Researcher: The site on this chagasin domain-containing protein from Erwiniaceae (proteinase inhibitor family I42) mixes aromatic side chains with charged loops and exposed backbone. A nanobody has to cover the greasy parts without leaving polar groups stranded.

The target is: MNVIKTGLSLLLMAVIPPSFAAEKTKLPAQATAKVNAQFEVKLPSNPTTGYNWIVRQLPEQVALTGMDYAQSPDCKAGMVGCGGTTTLRFKALKAGTGKLIVQYARPWDALTNEAATINIHVAE

The starting nanobody, numbered sequentially, is: EVQLQASGGGLVQPGGSLRLSCAASGITVGSYMMSWYRQAPGKQREVVATIVPGGSTDYQDSVEGRFTISRDMAKNTVYLQMNSLKPEDTAVYFCNAKKFGPSFDDYWGQGTQVTVSS

Structure prediction before any mutation:
């Protein structure tokens, strides 16, 4: 009597390699607010490289009231390459739609056409 | 499609070693800031180790001297060699790839569990 182990059922469960799509983060394409409201636009940023967000065009519907950087809370302070977020702060002034144009660049370099447009909609 | 596939987790005794692997496709690891993060139950996620495109590395204080991040350009894979493991290293470990301009990429892989228990 032999051991009939011709069936290796476990082998097949062929470990389907887990199909893991990495999640991509996009720059915001739009922001909305009501007249007289404060609101923010958050942009990924790593100023240790000399790069900063430059506001190229501010639409008449808003006032820029502040801009600040915060390192990601996941990081050790000063950790190379960790980065964070630049927050643009606004006050909505009047209803309408306008374009906020921002560029991630070093301020001493010549500016290029590589700017991002964020559509701002202010509702009554 | 970008994929970051983390593997190599498991159960190990204190003082033991594990090597985590993050196989990337859809990006070139040498062009990205590659990091390992971890999250223990009930705790904030934290960066453990990073390697930048130029090859410089940095580590969380609690793992420096025990953990080593490296990459293999030919296999497009990032590693975390973890030596002298402690129960406090128990966590889910995540691979991350970031780029800041001209594109803004922030890709995450799924986690792999590391458990250090006597």
């Amino acid at each position: 009597m032999n051991v009939i182990k011709t069936g290796l059922s476990l082998l097949l469960m062929a470990v389907i390699p887990p199909s893991f799509a990495a999640e991509k983060t996009k720059l915001p394409a739009q922001a909305t607010a009501k007249v007289n409201a404060q609101f923010e636009v958050k942009l990924p940023s790593n100023p240790t490289t000399g790069y900063n967000w430059i506001v190229r065009q501010l639409p008449e519907q808003v006032a820029l009231t502040g801009m600040d950087y915060a390192q990601s809370p996941d990081c050790k302070a000063g950790m190379v390459g960790c980065g964070g977020t630049t927050t643009l702060r606004f006050k909505a002034l009047k209803a309408g739609t306008g374009k906020l144009i921002v560029q991630y660049a070093r301020p001493w370099d010549a500016l290029t056409n590589e700017a991002a447009t964020i559509n701002i909609h202010v509702a009554e | 499609e970008v994929q970051l596939q983390a593997s190599g987790g498991g159960l190990v005794q204190p003082g033991g070693s594990l090597r985590l692997s993050c196989a990337a496709s859809g990006i070139t690891v040498g062009s990205y800031m590659m990091s390992w993060y971890r999250q223990a139950p009930g705790k904030q996620r934290e960066v453990v180790a990073t390697i930048v495109p130029g090859g410089s590395t940095d580590y969380q204080d609690s793992v420096e001297g025990r953990f080593t991040i490296s990459r293999d350009m030919a296999k497009n894979t990032v590693y975390l060699q973890m030596n002298s493991l402690k129960p406090e290293d128990t966590a889910v470990y995540f691979c991350n790839a970031k780029k800041f301009g001209p594109s803004f990429d922030d890709y995450w892989g799924q986690g792999t569990q590391v458990t250090v228990s006597s």

Modeller: All structures and binding effects here are computed, not measured. In the starting model, the binder's CDR3 lies against the target's Pro44, Trp53 and Tyr104, while its framework and CDR2 meet the target's loop from Asp74 to Cys82.

Researcher: Is Gly101→Glu/Phe104→Gly likely to strengthen binding?

Modeller: No, it probably weakens it. The binder's Phe104, in CDR3, rests on the target's Leu27, Pro44, Trp53 and Tyr104, whereas Gly101 only grazes Tyr104. The mutant has no reliable placement. Losing the ring is a plausible cause, but the added charge could also matter.

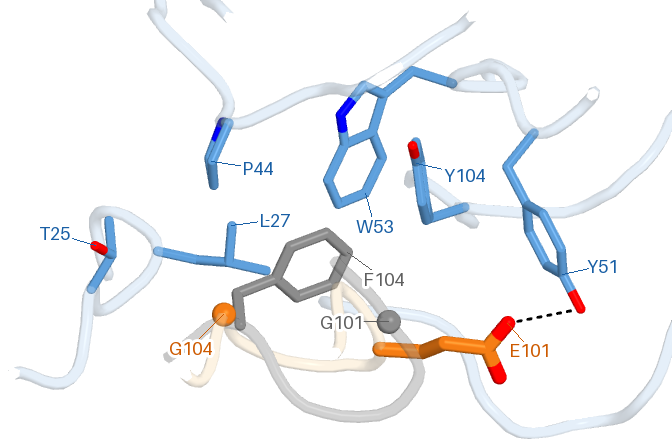
Gly101→Glu/Phe104→Gly, with old side chains gray, new ones orange, and target residues including Pro44, Trp53 and Tyr104 blue. Only one of the repeated predictions is pictured each time, with dashes for its possible hydrogen bonds; the text follows the consensus of the predictions, so the two can differ.

Researcher: Is Phe100→Leu/Asp105→Gly a gain or a loss?

Modeller: Seemingly a wash, so neither CDR3 swap stays. Phe100 touches the target's Pro44, Ser45, Asn46 and Tyr104; leucine meets Thr49 instead. Salt bridges to the target's Lys24 and Asp74 disappear, but new hydrogen bonds to its Phe20 and Val80 backbone may compensate.

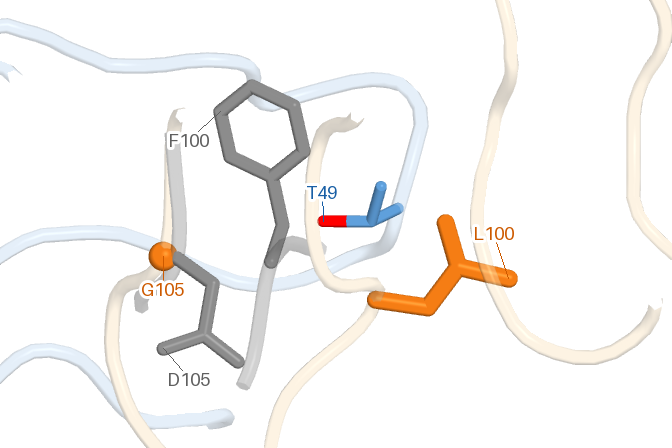
Phe100→Leu/Asp105→Gly near target Thr49, with the old binder laid onto the new pose.

Researcher: Is Asp58→Thr/Phe100→Glu a stronger binder than the best design so far?

Modeller: Yes, predicted stronger, and both swaps carry forward. In CDR2, Asp58 touches the target's Met79 and hydrogen-bonds to Val80's backbone; threonine leans against Val80. Glu100 moves to the target's Thr49 and Tyr51, whose polar character may suit it. The binder's Gln44 also gains a hydrogen bond to target Asp74. Neither swap can be credited alone.

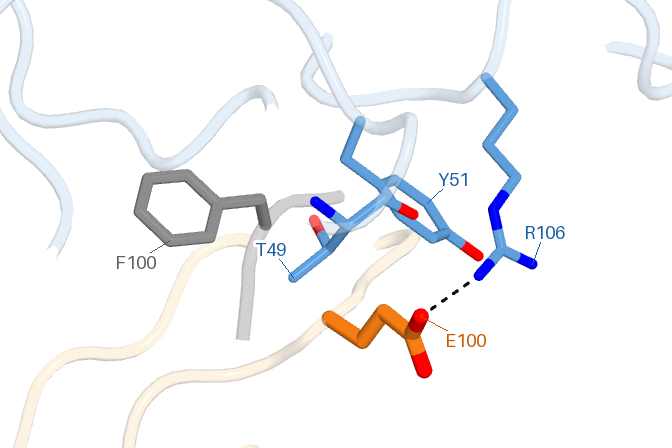
Phe100→Glu near target Thr49 and Tyr51, with the old binder laid onto the new pose.

Researcher: Would Pro102→Leu bind more weakly or more strongly?

Modeller: More weakly, most likely. This CDR3 proline only brushes the target's Tyr51, Tyr104 and Glu114. Leucine presses against Thr112 and Glu114, but the binder's Gln44 loses its hydrogen bond. Proline may contribute more by shaping the loop than by touching the target.

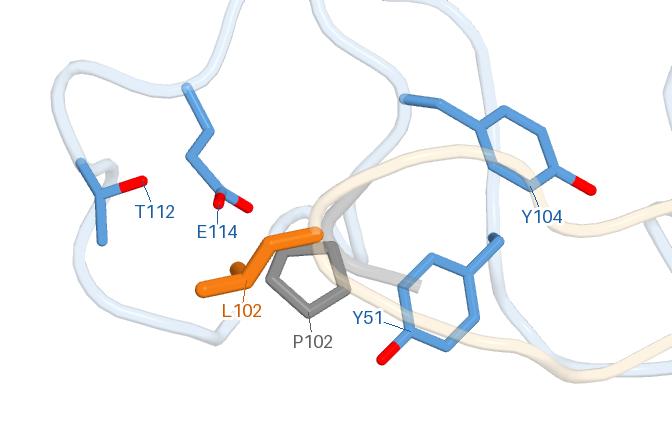
Pro102→Leu among target Tyr51, Tyr104, Thr112 and Glu114.

Researcher: Would Glu100→Tyr be preferred over the best design so far?

Modeller: No, the glutamate version is predicted to bind far better. It lies against the target's Thr49 and Tyr51, while the tyrosine mutant cannot be placed with confidence. Bulk alone is a poor explanation, since phenylalanine fits in the starting design.

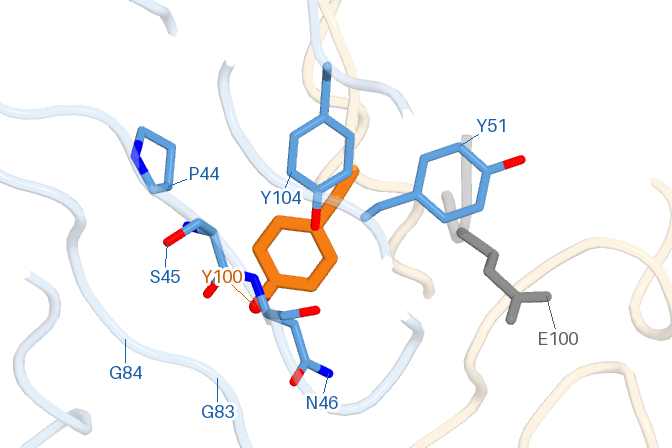
Glu100→Tyr laid onto the earlier design's pose, near target Pro44, Asn46 and Tyr51.

Researcher: What's the binding outcome of Pro102→Ser/Tyr107→Phe?

Modeller: A predicted reduction. In CDR3, Phe107 keeps tyrosine's contacts with the target's Ala22 and Lys24, and Ser102 makes little contact. However, the binder's Phe104 slips off the target's Pro44 and Tyr104, while its Ser103 moves against Trp53 and Tyr104. That suggests a loop rearranged without its proline, though the missing tyrosine hydroxyl may contribute.

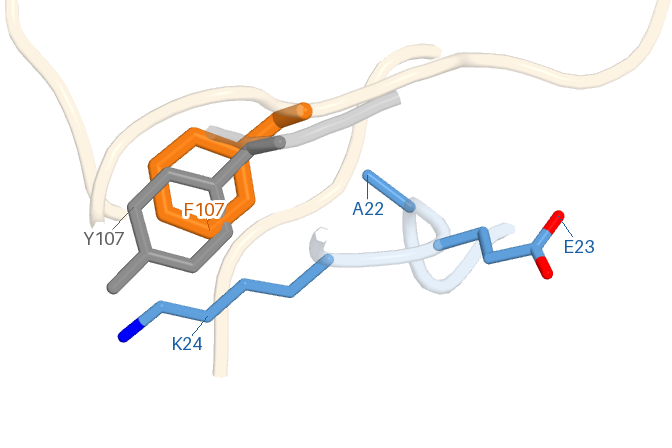
Tyr107→Phe beside target Ala22, Glu23 and Lys24.

Researcher: Is Lys98→Arg likely to strengthen binding?

Modeller: No, it is probably neutral, so lysine stays. This CDR3 residue skims the target's Cys82, and arginine skims Cys82 and Gly83. The charge is retained, and the larger side chain finds no firm partner.

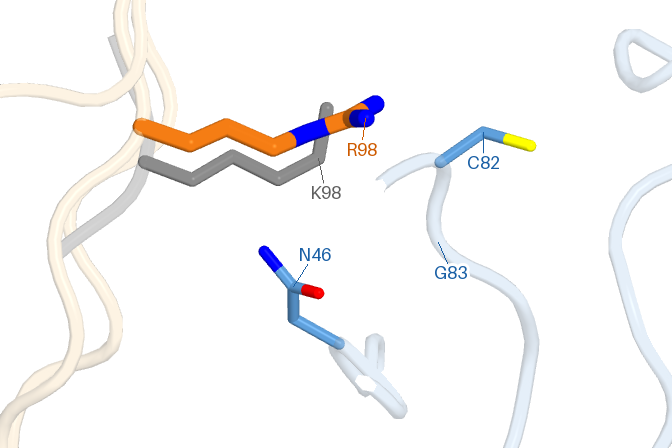
Lys98→Arg near target Asn46, Cys82 and Gly83.

Researcher: Is Asp106→Glu a gain or a loss?

Modeller: Seemingly a gain, and it is kept. Both CDR3 acids touch the target's Thr25 and hydrogen-bond to it, including backbone to backbone. The longer side chain might reach more comfortably, but the contacts don't explain the difference.

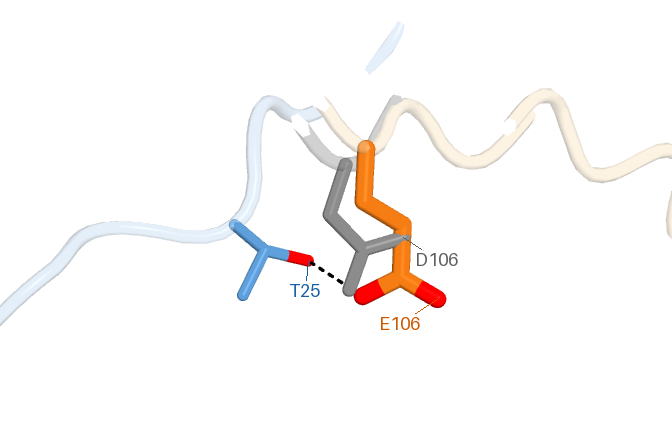
Asp106→Glu beside target Thr25.

Researcher: Is Gly101→Phe/Glu106→Pro a stronger binder than the best design so far?

Modeller: No, it is predicted to be far weaker, with no dependable pose. Proline lacks both the backbone NH and the carboxylate that Glu106 can offer the target's Thr25. Phenylalanine may also crowd the space where Gly101 passes the target's Tyr51 and Tyr104. Either could be responsible.

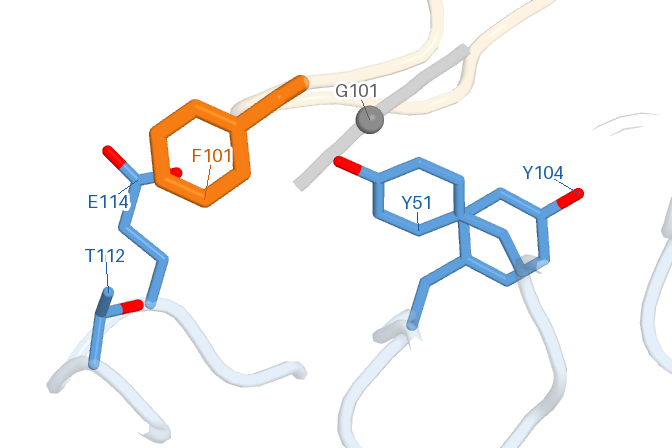
Gly101→Phe laid onto the earlier design's pose, near target Tyr51, Tyr104 and Glu114.

Researcher: Would Asp105→Leu/Tyr107→Ala bind more weakly or more strongly?

Modeller: Much more weakly, most likely, and its placement is uncertain. The swaps remove the binder's salt bridge to target Lys24 and its ring against Ala22 and Lys24. An earlier mutant gives up that bridge without a net loss, so the ring may matter more, although leucine could itself be unwelcome.

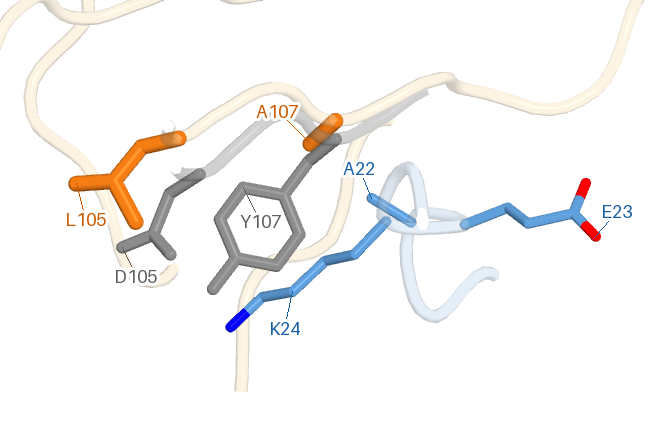
Asp105→Leu/Tyr107→Ala beside target Ala22, Glu23 and Lys24.

Researcher: Would Met33→Phe be preferred over the best design so far?

Modeller: Yes, it is predicted to bind better and carries forward. In CDR1, methionine touches the target's Gly81, and phenylalanine reaches Thr49 as well. The binder's Lys98 gains a hydrogen bond to target Cys82's backbone, and its Pro102 settles against target Tyr51. A flat, rigid ring may fill the space between the two target loops better.

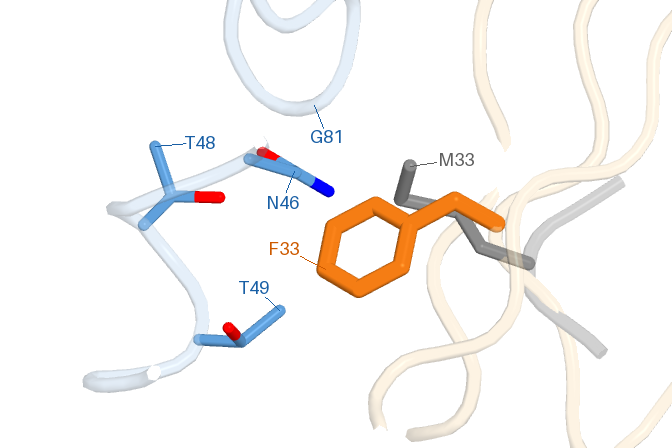
Met33→Phe among target Thr48, Thr49 and Gly81.

Researcher: What's the binding outcome of Phe33→Met/Glu106→Gln?

Modeller: A large predicted reduction. Methionine gives up target Thr49, and the binder's Lys98 and Gln44 lose their hydrogen bonds to target Cys82 and Asp74. Gln106 keeps its contacts with target Thr25. Undoing the favorable phenylalanine presumably costs something, and losing the negative charge may add to that.

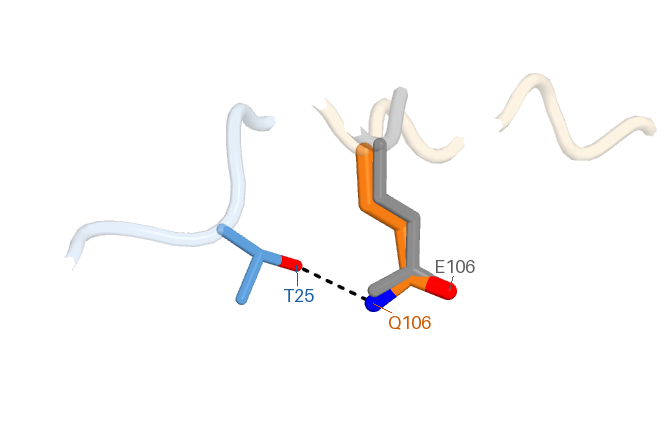
Glu106→Gln beside target Thr25.

Researcher: Is Pro102→Ile likely to strengthen binding?

Modeller: No, it probably weakens it greatly. Isoleucine leaves the target's Tyr51 for Thr112 and Glu114 and makes a backbone hydrogen bond with target Tyr104. Meanwhile, the binder's Phe104 loses target Trp53. As with leucine, new local contacts seem to come at the expense of the wider fit.

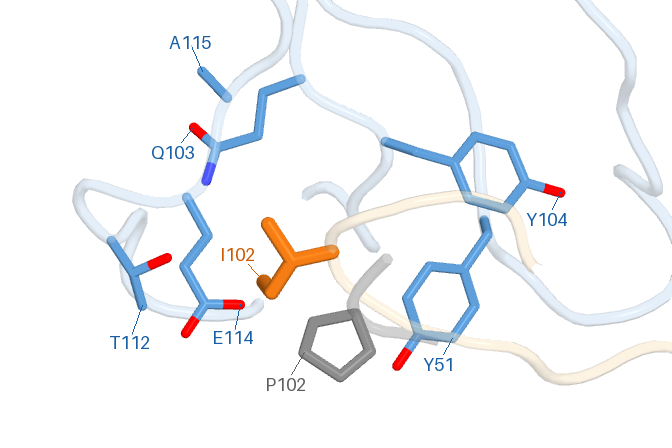
Pro102→Ile among target Tyr51, Tyr104, Thr112 and Glu114.

Researcher: Is Tyr59→Glu/Ser103→Pro a gain or a loss?

Modeller: Seemingly a gain, and both are kept. Before and after, CDR2 position 59 only grazes the target's Met79, and CDR3 position 103 its Tyr104 and Glu114. Another proline might stiffen the loop, but the contacts reveal no cause, and the swaps cannot be separated.

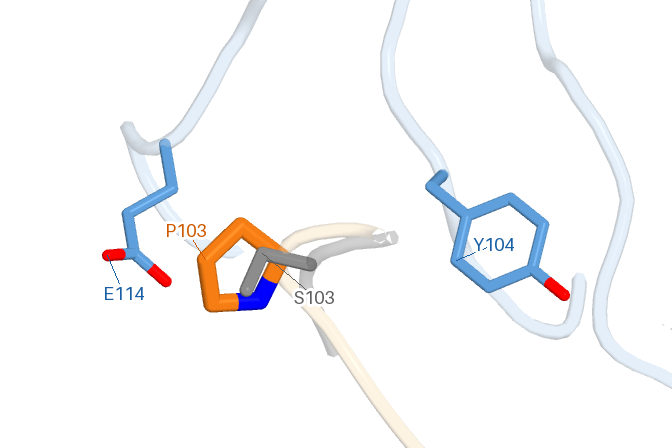
Ser103→Pro near target Tyr104 and Glu114.

Researcher: Is Gly101→Ala/Tyr107→His a stronger binder than the best design so far?

Modeller: No, it is predicted to be far weaker and has no trustworthy pose. Alanine may restrict the turn beside the target's Tyr51 and Tyr104, while histidine offers a smaller, more polar ring to its Ala22 and Lys24. The blame could lie with either.

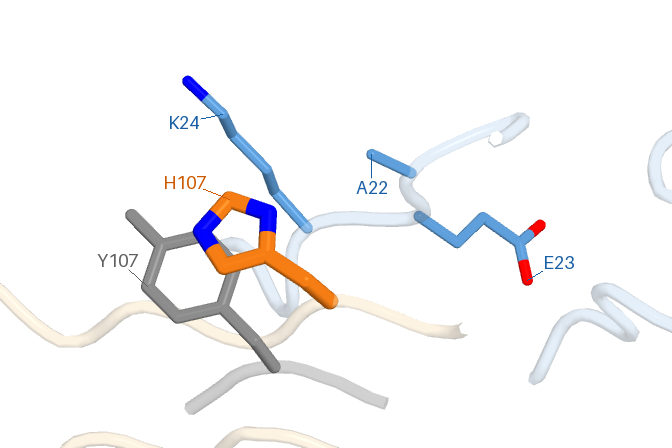
Tyr107→His beside target Ala22, Glu23 and Lys24.

Researcher: Which design is best overall?

Modeller: The one carrying Met33→Phe/Asp58→Thr/Tyr59→Glu/Phe100→Glu/Ser103→Pro/Asp106→Glu. It has a confidently modelled interface and is predicted to bind far better than the start.

Its sequence is: EVQLQASGGGLVQPGGSLRLSCAASGITVGSYFMSWYRQAPGKQREVVATIVPGGSTTEQDSVEGRFTISRDMAKNTVYLQMNSLKPEDTAVYFCNAKKEGPPFDEYWGQGTQVTVSS

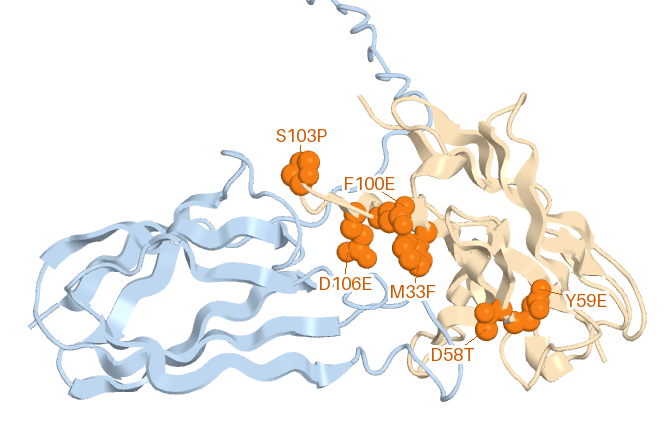
The final complex, with the target pale blue, the binder pale orange and the changed side chains as orange spheres.

Researcher: What does this target want from a binder?

Modeller: The predictions favor aromatic rings at binder position 33, against the target's Thr48, Thr49 and Gly81; at 104, against its Pro44, Trp53 and Tyr104; and at 107, against its Ala22 and Lys24. They favor glutamate at binder positions 100 and 106, facing target Thr49 and Thr25, and a CDR3 turn of Gly101, Pro102 and perhaps Pro103.

The framework carries much of the modelled interface too. The binder's Val2, Leu4 and Trp108 pair backbones with the target's Phe20 to Glu23 stretch, and its Gln44, Arg45 and Val47 hold target Asp74.

The predictions argue against replacing the binder's Pro102 or putting tyrosine at 100. Enlarging Gly101, shrinking the rings at 104 and 107, and removing the acid at 106 also look risky, though each appears only alongside another swap.